# Shaping a minibinder against an acetylxylan esterase

Let's begin with a tryptophan. It sits between two histidines on a loop of our target, an acetylxylan esterase / glucomannan deacetylase from Pseudomonadota. The site around it is made mostly of loops, which present a mixture of aromatic rings, polar side chains and backbone groups.

Here is the target: MKPHALIGLLAGMLLSSSLYAADSTKPLPLHIGGRVLVESPANQPVSYTYSWPAVYFETAFKGQSLTLKFDDDQNIFRLIVDDKAPVVINKPGKVDYPVESLAPGKHRVRLEKLTETQSTSGRFLGFYTDPSAKPLALPKRKRQIEFIGDSFTVGYGNTSPSRECTDEELFKTTNSQMAFGPLTAKAFDADYQINASSGFGIVRNYNGTSPDKSLLSLYPYTLNNPDQLYHNKHWKPQVIVIGLGTNDFSTALNDNERWKTREALHADYVANYVKFVKQLHSNNARAQFILMNSDQSNGEIAEQVGKVVAQLKGGGLHQVEQIVFKGLDYSGCHWHPSANDDQLLANLLITHLQQKKGIW

And here is our starting design, a helical minibinder of 78 residues: MRRLFGLFFGFAFDLEKSGGNTERGKEIFELLQKLFAKAFKNEELFEELKDVYKRFKETGDIEELYRELKELKERFFK

In silico complex, binder last:
């Protein structure tokens, strides 16, 4: 009874093992950008789970083969090997992705997540190479900058040729690595985090949806859901840029919302934004805070952020400033900033930061 | 819902080009905020707003826009 089943299982296992014997690769150490849940179970390979925008992974080695192991059927990535043109990897699934035409020698590799997923997480299983390869030094960037925001910070539909986008077109044309945050960070050779979620605000999300959540309630977590608190003692950004308010003031208040007047919404926004910045400051006393906003909503957003900055300075926090931006074309999906707008915003921030002494 | 976000900002963008700093422009902006809050759960109103936007894009006529938006508010808020 069991001998026939066991023989069949052993034969199948031996054939499978024989067919996969050439897959004796080894994992490379890697550098992580953004918030990633690292899991290393005793009998399993390390896995890297993410959900926040613009996460990236880097490695370097001397060797002759490279395989990326994915478990992500949701996101679009770009892969940069050495100084070659980026290669797009579209929703790879659970796959071993070999890099073709890799010459023997020294290689530097960067994998960048481009898209936004708000309800799911993806997994990267690492970079793998031939057993004889030698790891090389990983990037050690002294500069760190964090961007906290909403759809503007995400890069929502920024590469779209049209303002009219289906959900699929929106997803495909969202390139968070071309948003103003990563563009700014790369100009300074900085590590970056993009802790942003489309449709969220300080106290009020777009049109009052999801009233039990805000960006502030999501922010503490490694994944953009309330499961694992983020803790990284090595993440000490010198600059924290916050762009929130577009969603808070997106529409007139609905009757069923907890604010009964616009003035009550303003007061709650200011109080909670001030509290949030104070909390960030208590965890990173040297950070410079830049609170960014558009001039949209007849200047309403700019006025309330101005009150936040004034209140913080009045309470003794002087490492805070406001930037009001104007002149965007809003030609991305649904009148969001375009890729051209993202470059304009990045140039604004780059110029501003270059003038700050001792910031890095 | 994303369609609503885009259409609202389209109105606001073109309104600013056509006279957004006037008393009438401010009145229109406030009407838009109210109408778009209501349109979130009202597909008929959303379709009406799309038609109003198409006409405003063609004409740039602030007074006609105001009149059309007031009519929509009267129809959908009572």
């Amino acid at each position: 009874m069991k001998p026939h089943a066991l023989i069949g299982l052993l034969a199948g296992m031996l054939l499978s093992s024989s067919l996969y014997a050439a897959d004796s690769t080894k994992p490379l150490p890697l550098h992580i950008g953004g918030r990633v849940l690292v899991e290393s179970p005793a009998n399993q390979p390390v896995s890297y789970t993410y959900s926040w925008p613009a996460v990236y992974f880097e490695t370097a080695f001397k060797g002759q083969s490279l395989t990326l192991k994915f478990d992500d059927d949701q996101n679009i990535f770009r892969l940069i090997v050495d100084d070659k043109a980026p290669v797009v990897i579209n929703k790879p699934g659970k796959v071993d992705y070999p890099v073709e035409s890799l010459a023997p020698g020294k290689h530097r590799v960067r994998l960048e997540k481009l898209t936004e997923t708000q309800s799911t997480s993806g997994r990267f299983l690492g970079f793998y190479t031939d057993p004889s390869a030698k790891p090389l030094a990983l990037p050690k960037r002294k500069r760190q900058i964090e961007f906290i925001g909403d759809s503007f910070t995400v890069g929502y539909g920024n590469t779209s040729p049209s303002r009219e986008c289906t959900d699929e077109e929106l997803f495909k044309t969202t390139n968070s690595q071309m948003a103003f945050g990563p563009l700014t960070a790369k100009a300074f050779d900085a590590d970056y985090q993009i802790n942003a979620s489309s449709g969220f605000g300080i106290v009020r999300n777009y049109n009052g949806t999801s009233p039990d959540k805000s960006l502030l309630s999501l922010y503490p977590y490694t994944l953009n859901n309330p499961d694992q608190l983020y803790h990284n003692k090595h993440w000490k950004p010198q600059v924290i840029v916050i762009g929130l308010g577009t969603n808070d003031f997106s529409t007139a208040l609905n009757d069923n919302e907890r604010w009964k007047t616009r003035e009550a919404l303003h007061a709650d926004y200011v109080a909670n934004y001030v509290k949030f910045v104070k909390q960030l400051h208590s965890n990173n006393a040297r950070a410079q805070f830049i609170l960014m906003n558009s001039d949209q909503s007849n200047g309403e957003i700019a006025e309330q952020v101005g009150k936040v900055v004034a209140q913080l300075k009045g309470g003794g926090l002087h490492q805070v400033e406001q930037i009001v931006f104007k002149g965007l074309d809003y030609s991305g999906c649904h009148w969001h900033p375009s890729a051209n707008d993202d470059q304009l915003l990045a140039n604004l921030l780059i110029t501003h930061l270059q003038q700050k002494k001792g910031i890095w | 819902m994303r369609r609503l976000f885009g259409l609202f900002f389209g109105f606001a963008f073109d309104l600013e080009k056509s006279g957004g700093n006037t008393e009438r422009g401010k009145e229109i902006f406030e009407l838009l905020q109210k109408l778009f809050a209501k349109a979130f759960k009202n597909e008929e109103l959303f379709e009406e707003l799309k038609d109003v936007y198409k006409r405003f894009k063609e004409t740039g006529d602030i007074e006609e826009l105001y009149r059309e938006l007031k009519e929509l508010k009267e129809r959908f808020f009572k």

Every structure and outcome you will meet is computed, with no experiment to confirm it.

That tryptophan is target W335, and at the outset binder F9, F13 and Y53 all lie against it. Elsewhere, the binder's first helix reaches target D167, Y206 and H336, while its second runs past target N207, A252 and S297. Each variant makes one substitution in the baseline, meaning the best design so far.

## Y53->R

Following Y53->R, predicted binding to the target is greatly reduced. The tyrosine, on the binder's third helix, rests against target W335. With arginine there, the binder cannot be placed reliably, so we have no new contacts to inspect. Plausibly, a flexible, charged side chain is a poor replacement for a ring beside this tryptophan. We keep Y53.

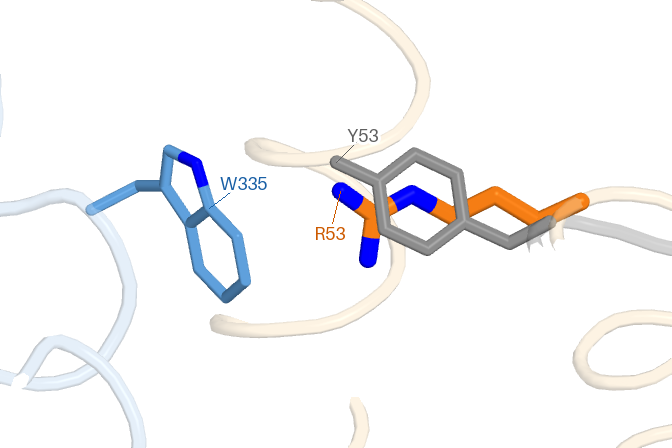
Y53->R beside target W335, with the old side chain in gray, the new one in orange and the target in blue. In every panel, a dashed line is a polar contact in that particular model; the discussion ignores those that don't recur across predictions.

## G6->Y

With G6->Y in place, predicted binding falls sharply. This glycine in the binder's first helix just grazes target H334 and W335, and the tyrosine version yields no trustworthy arrangement of the complex. Glycine lets a helix approach a surface closely, so I would infer that there is no room for a large ring. G6 stays.

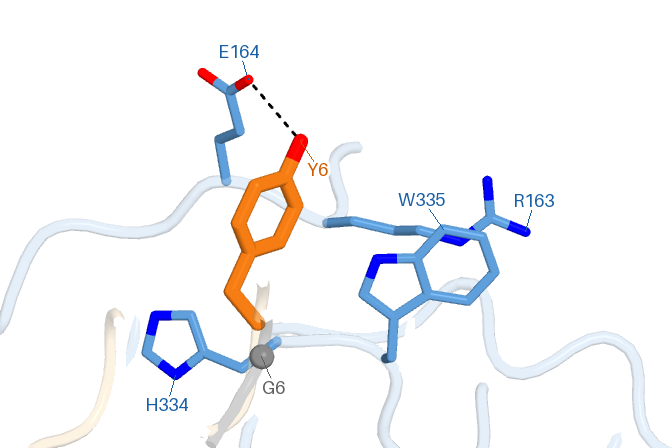
G6->Y with target R163, E164, H334 and W335.

## K34->E

K34->E is favorable for predicted binding. On the binder's second helix, lysine and glutamate alike make only glancing contact with target A252, so the contacts don't explain the gain. Reversing the charge may alter longer-range electrostatics or the helix itself. E34 enters the baseline.

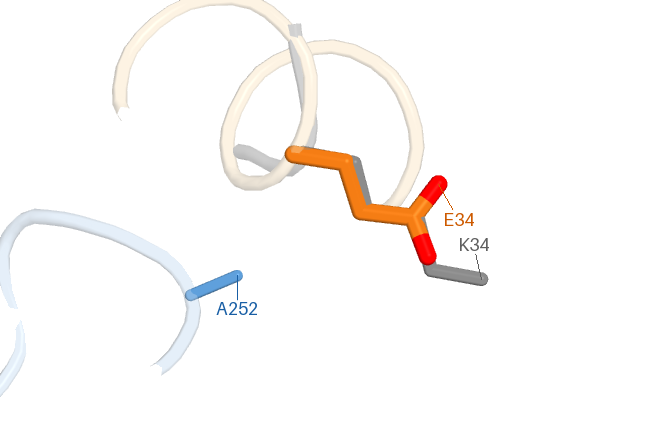
K34->E next to target A252.

## L4->H

Following L4->H, modelled binding is greatly enhanced. Either side chain, on the binder's first helix, merely brushes target Y206, and the differences appear elsewhere. Binder F8 now leans on target S250, binder Q33 trades a hydrogen bond to the backbone of target F249 for one to that of S250, and binder F9 leaves target W335. The more polar histidine may let the binder settle differently against these loops. We carry H4 forward.

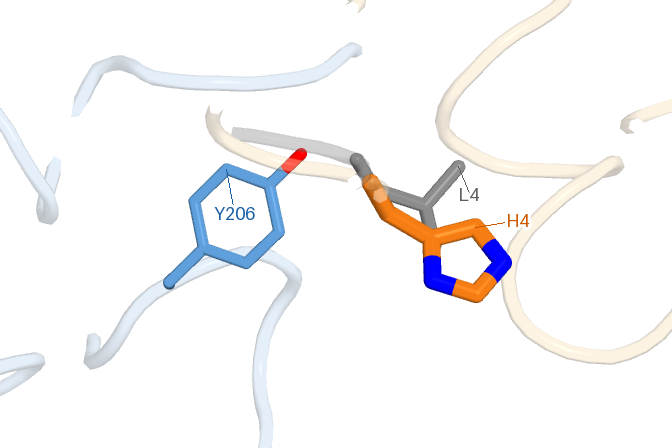
L4->H alongside target Y206.

## F40->M

With F40->M in place, computed binding rises. The phenylalanine, on the binder's second helix, lies across target Y206, N207 and T209. Methionine keeps Y206 and N207 and gives up T209, while binder R2 regains a salt bridge to target D167 that the starting design also shows. A slimmer, flexible hydrophobic chain may follow this loop better than a rigid ring. M40 joins the baseline.

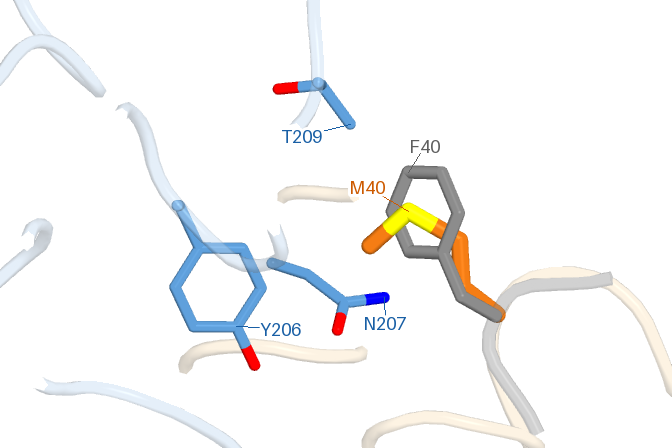
F40->M with target Y206, N207 and T209.

## F29->T

F29->T is predicted to be strongly unfavorable for binding. In the binder's second helix, phenylalanine covers target S297, whereas threonine meets N298 instead. The effects spread: binder R2 exchanges its salt bridge to target D167 for hydrogen bonds to target Q118 and H334, binder F9 takes over from F5 against target H336, and binder Q33 loses its bond to the backbone of target S250.

Threonine is small, branched and less comfortable in a helix, so my reading is that the ring helps set the lie of the whole binder. We retain F29.

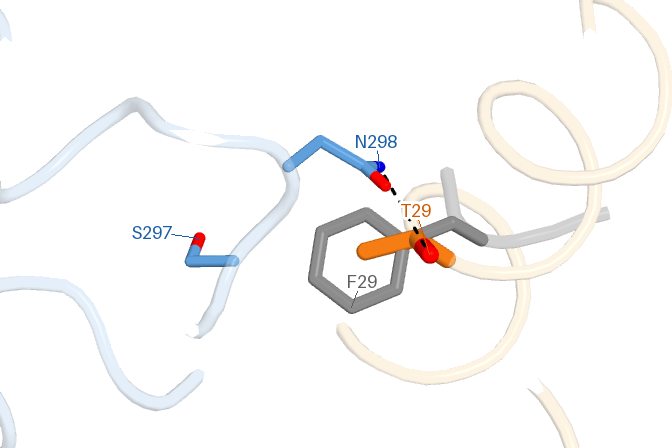
F29->T near target S297 and N298.

## F13->H

Following F13->H, expected binding is reduced. From the binder's first helix, phenylalanine spans target Y330 and W335, while histidine holds on to Y330 alone. A smaller, more polar ring seems less able to bridge this aromatic pair. The baseline keeps F13.

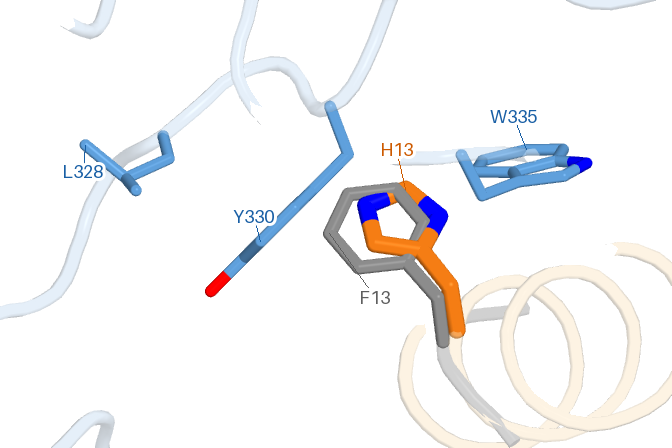
F13->H among target L328, Y330 and W335.

## M40->L

With M40->L in place, predicted binding stays about level. Back on the binder's second helix, methionine touches target Y206 and N207, and leucine retains only N207. The Y206 contact appears dispensable from this position, where either nonaromatic hydrophobic side chain serves. With no clear gain, M40 remains.

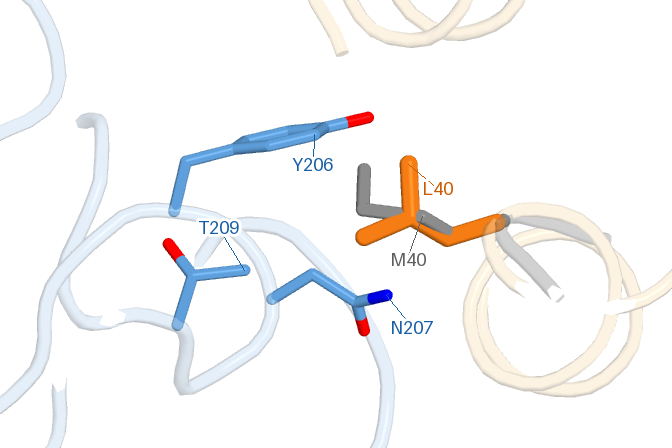
M40->L beside target Y206, N207 and T209.

## F9->V

F9->V is roughly neutral for modelled binding. In the baseline, this phenylalanine on the binder's first helix contacts target Y206, T246 and Q296, whereas valine sits against W335. Binder F5 picks up target F152 and S250, and binder Q33 adds a hydrogen bond to the backbone of target F249. Meanwhile binder R2 lets go of target D167 and L170, and binder F8 of target S250.

The gains and losses around the smaller side chain may simply cancel. Notice that a level outcome can conceal considerable rearrangement. We stay with F9.

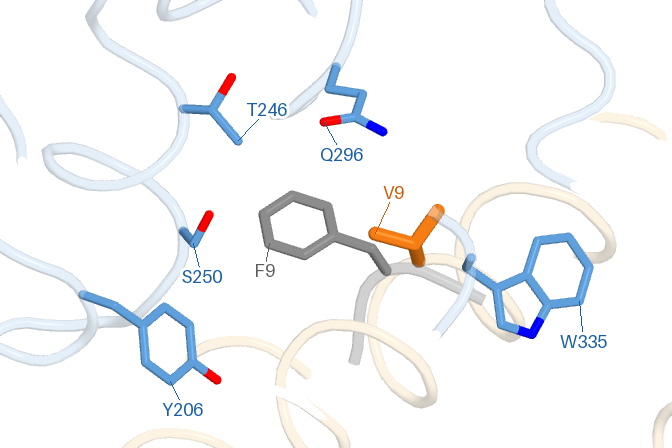
F9->V with target Y206, T246, S250, Q296 and W335.

## A37->S

Following A37->S, computed binding is severely reduced. The alanine, on the binder's second helix, nestles against target A252 and makes a backbone hydrogen bond to target N207. The serine version has no dependable placement on the target. Serine adds only a hydroxyl, but that group can be costly in a snug spot without a bonding partner, and it also favors helices less. Either effect could be responsible. A37 is kept.

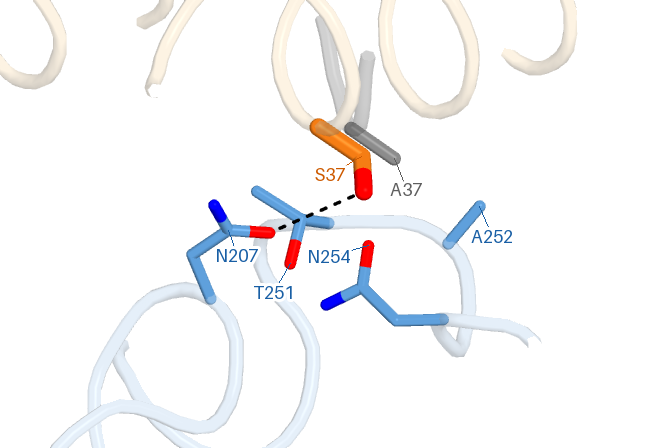
A37->S amid target N207, T251, A252 and N254.

## K26->E

With K26->E in place, predicted binding falls. Both side chains, on the binder's second helix, only skim target N298, so the contacts leave this unexplained. Repulsion from the target's acidic D295 and E300 is one possibility. The same charge reversal helps at binder position 34, which suggests that the location of a charge matters. We keep K26.

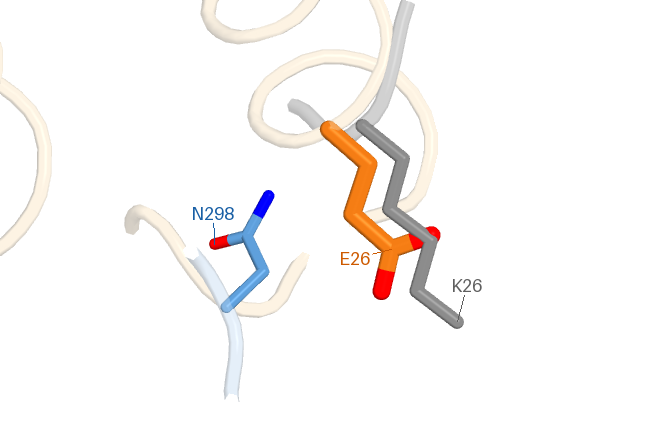
K26->E next to target N298.

## Q33->Y

Q33->Y is highly unfavorable for expected binding. This glutamine on the binder's second helix hydrogen-bonds to the backbone of target S250 and lies along T251 and A252, while its own backbone bonds to that of A252. With tyrosine, no convincing bound arrangement emerges. A bulky ring probably cannot reproduce the amide's bonding geometry or let the backbones come so close. Q33 stays.

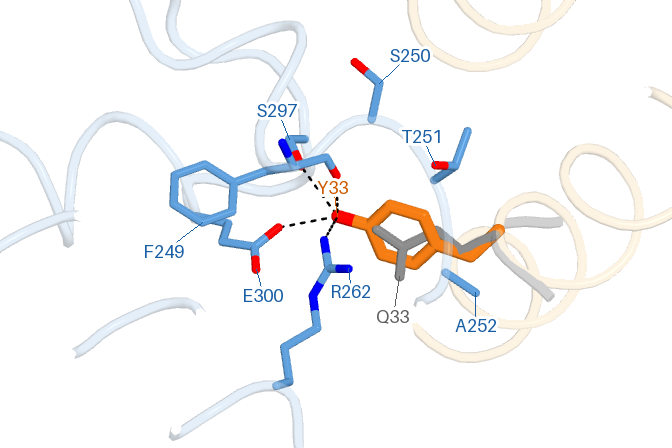
Q33->Y with target F249, S250, T251, A252 and neighboring residues.

## F13->M

Following F13->M, modelled binding is greatly reduced. Like histidine at this position in the binder's first helix, methionine keeps target Y330 and loses W335. In addition, binder R2 moves from target D167 and L170 to S198, which may contribute to the larger drop. Both replacements suggest that spanning the target's aromatic pair takes a ring that is broad as well as hydrophobic. F13 remains.

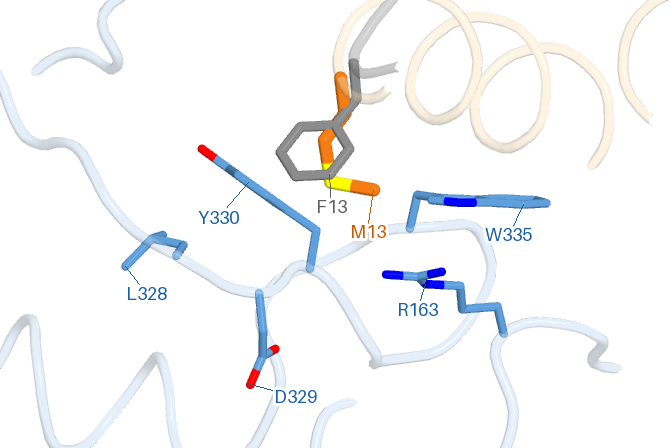
F13->M among target R163, L328, D329, Y330 and W335.

## F5->M

With F5->M in place, predicted binding rises. The phenylalanine, on the binder's first helix, contacts target Y206, T246 and H336 and makes a backbone hydrogen bond to Y206. Methionine keeps just the packing against Y206 and H336, but binder F8 now reaches target Y206, and binder F9 reaches target H336. The flexible chain may give the neighboring rings room to settle in. M5 enters the baseline.

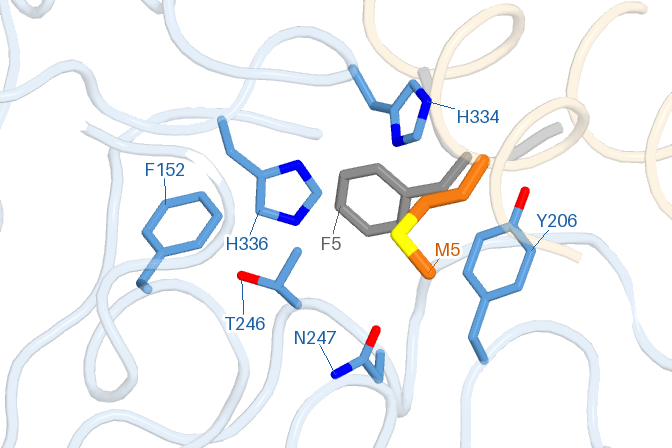
F5->M with target F152, Y206, T246, N247, H334 and H336.

## L4->H, F5->M, K34->E and F40->M together

The best design carries these four substitutions, and its predicted binding is far better than that of the starting design.

Here is its sequence: MRRHMGLFFGFAFDLEKSGGNTERGKEIFELLQELFAKAMKNEELFEELKDVYKRFKETGDIEELYRELKELKERFFK

The interface is modelled with confidence. Binder H4 now hydrogen-bonds to target Y206, binder E34 rests on target A252, and binder Q33 bonds to the backbones of both target F249 and S250. One possible strain is that binder E16 lies close to the similarly charged target D295.

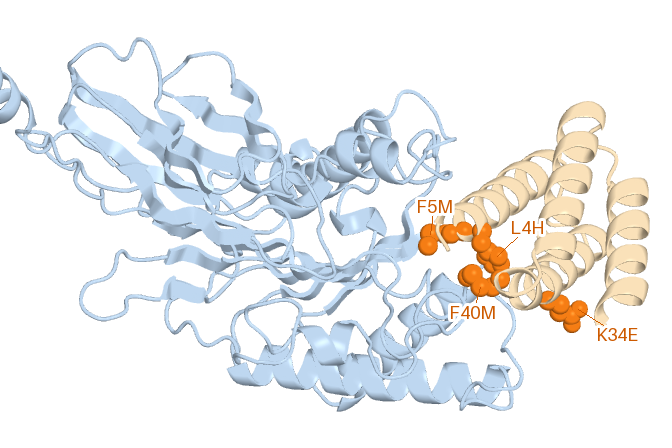
The whole final complex, with the target in pale blue, the binder in pale orange and the side chains that differ from the start as orange spheres.

So what does this target want from a binder? Around target W335, the predictions favor aromatic rings and a close approach: binder F13 reaching across to target Y330, binder Y53 alongside, and glycine at binder position 6. Along the target loop containing A252, they favor the amide of binder Q33 for backbone hydrogen bonds and the small, nonpolar binder A37, with the ring of binder F29 covering target S297 nearby.

Around target Y206 there is more freedom. The predictions prefer histidine at binder position 4, methionine at 5, and methionine or leucine at 40, and they tolerate valine at 9. As for charge, they favor glutamate at binder position 34 but lysine at 26. The salt bridge from binder R2 to target D167 is present in the best design, although no variant isolates its worth.

What the predictions tell us to avoid in the binder is a bulky ring at 6 or 33, a hydroxyl at 37, glutamate at 26, and giving up the six-membered aromatic rings at 13, 29 and 53.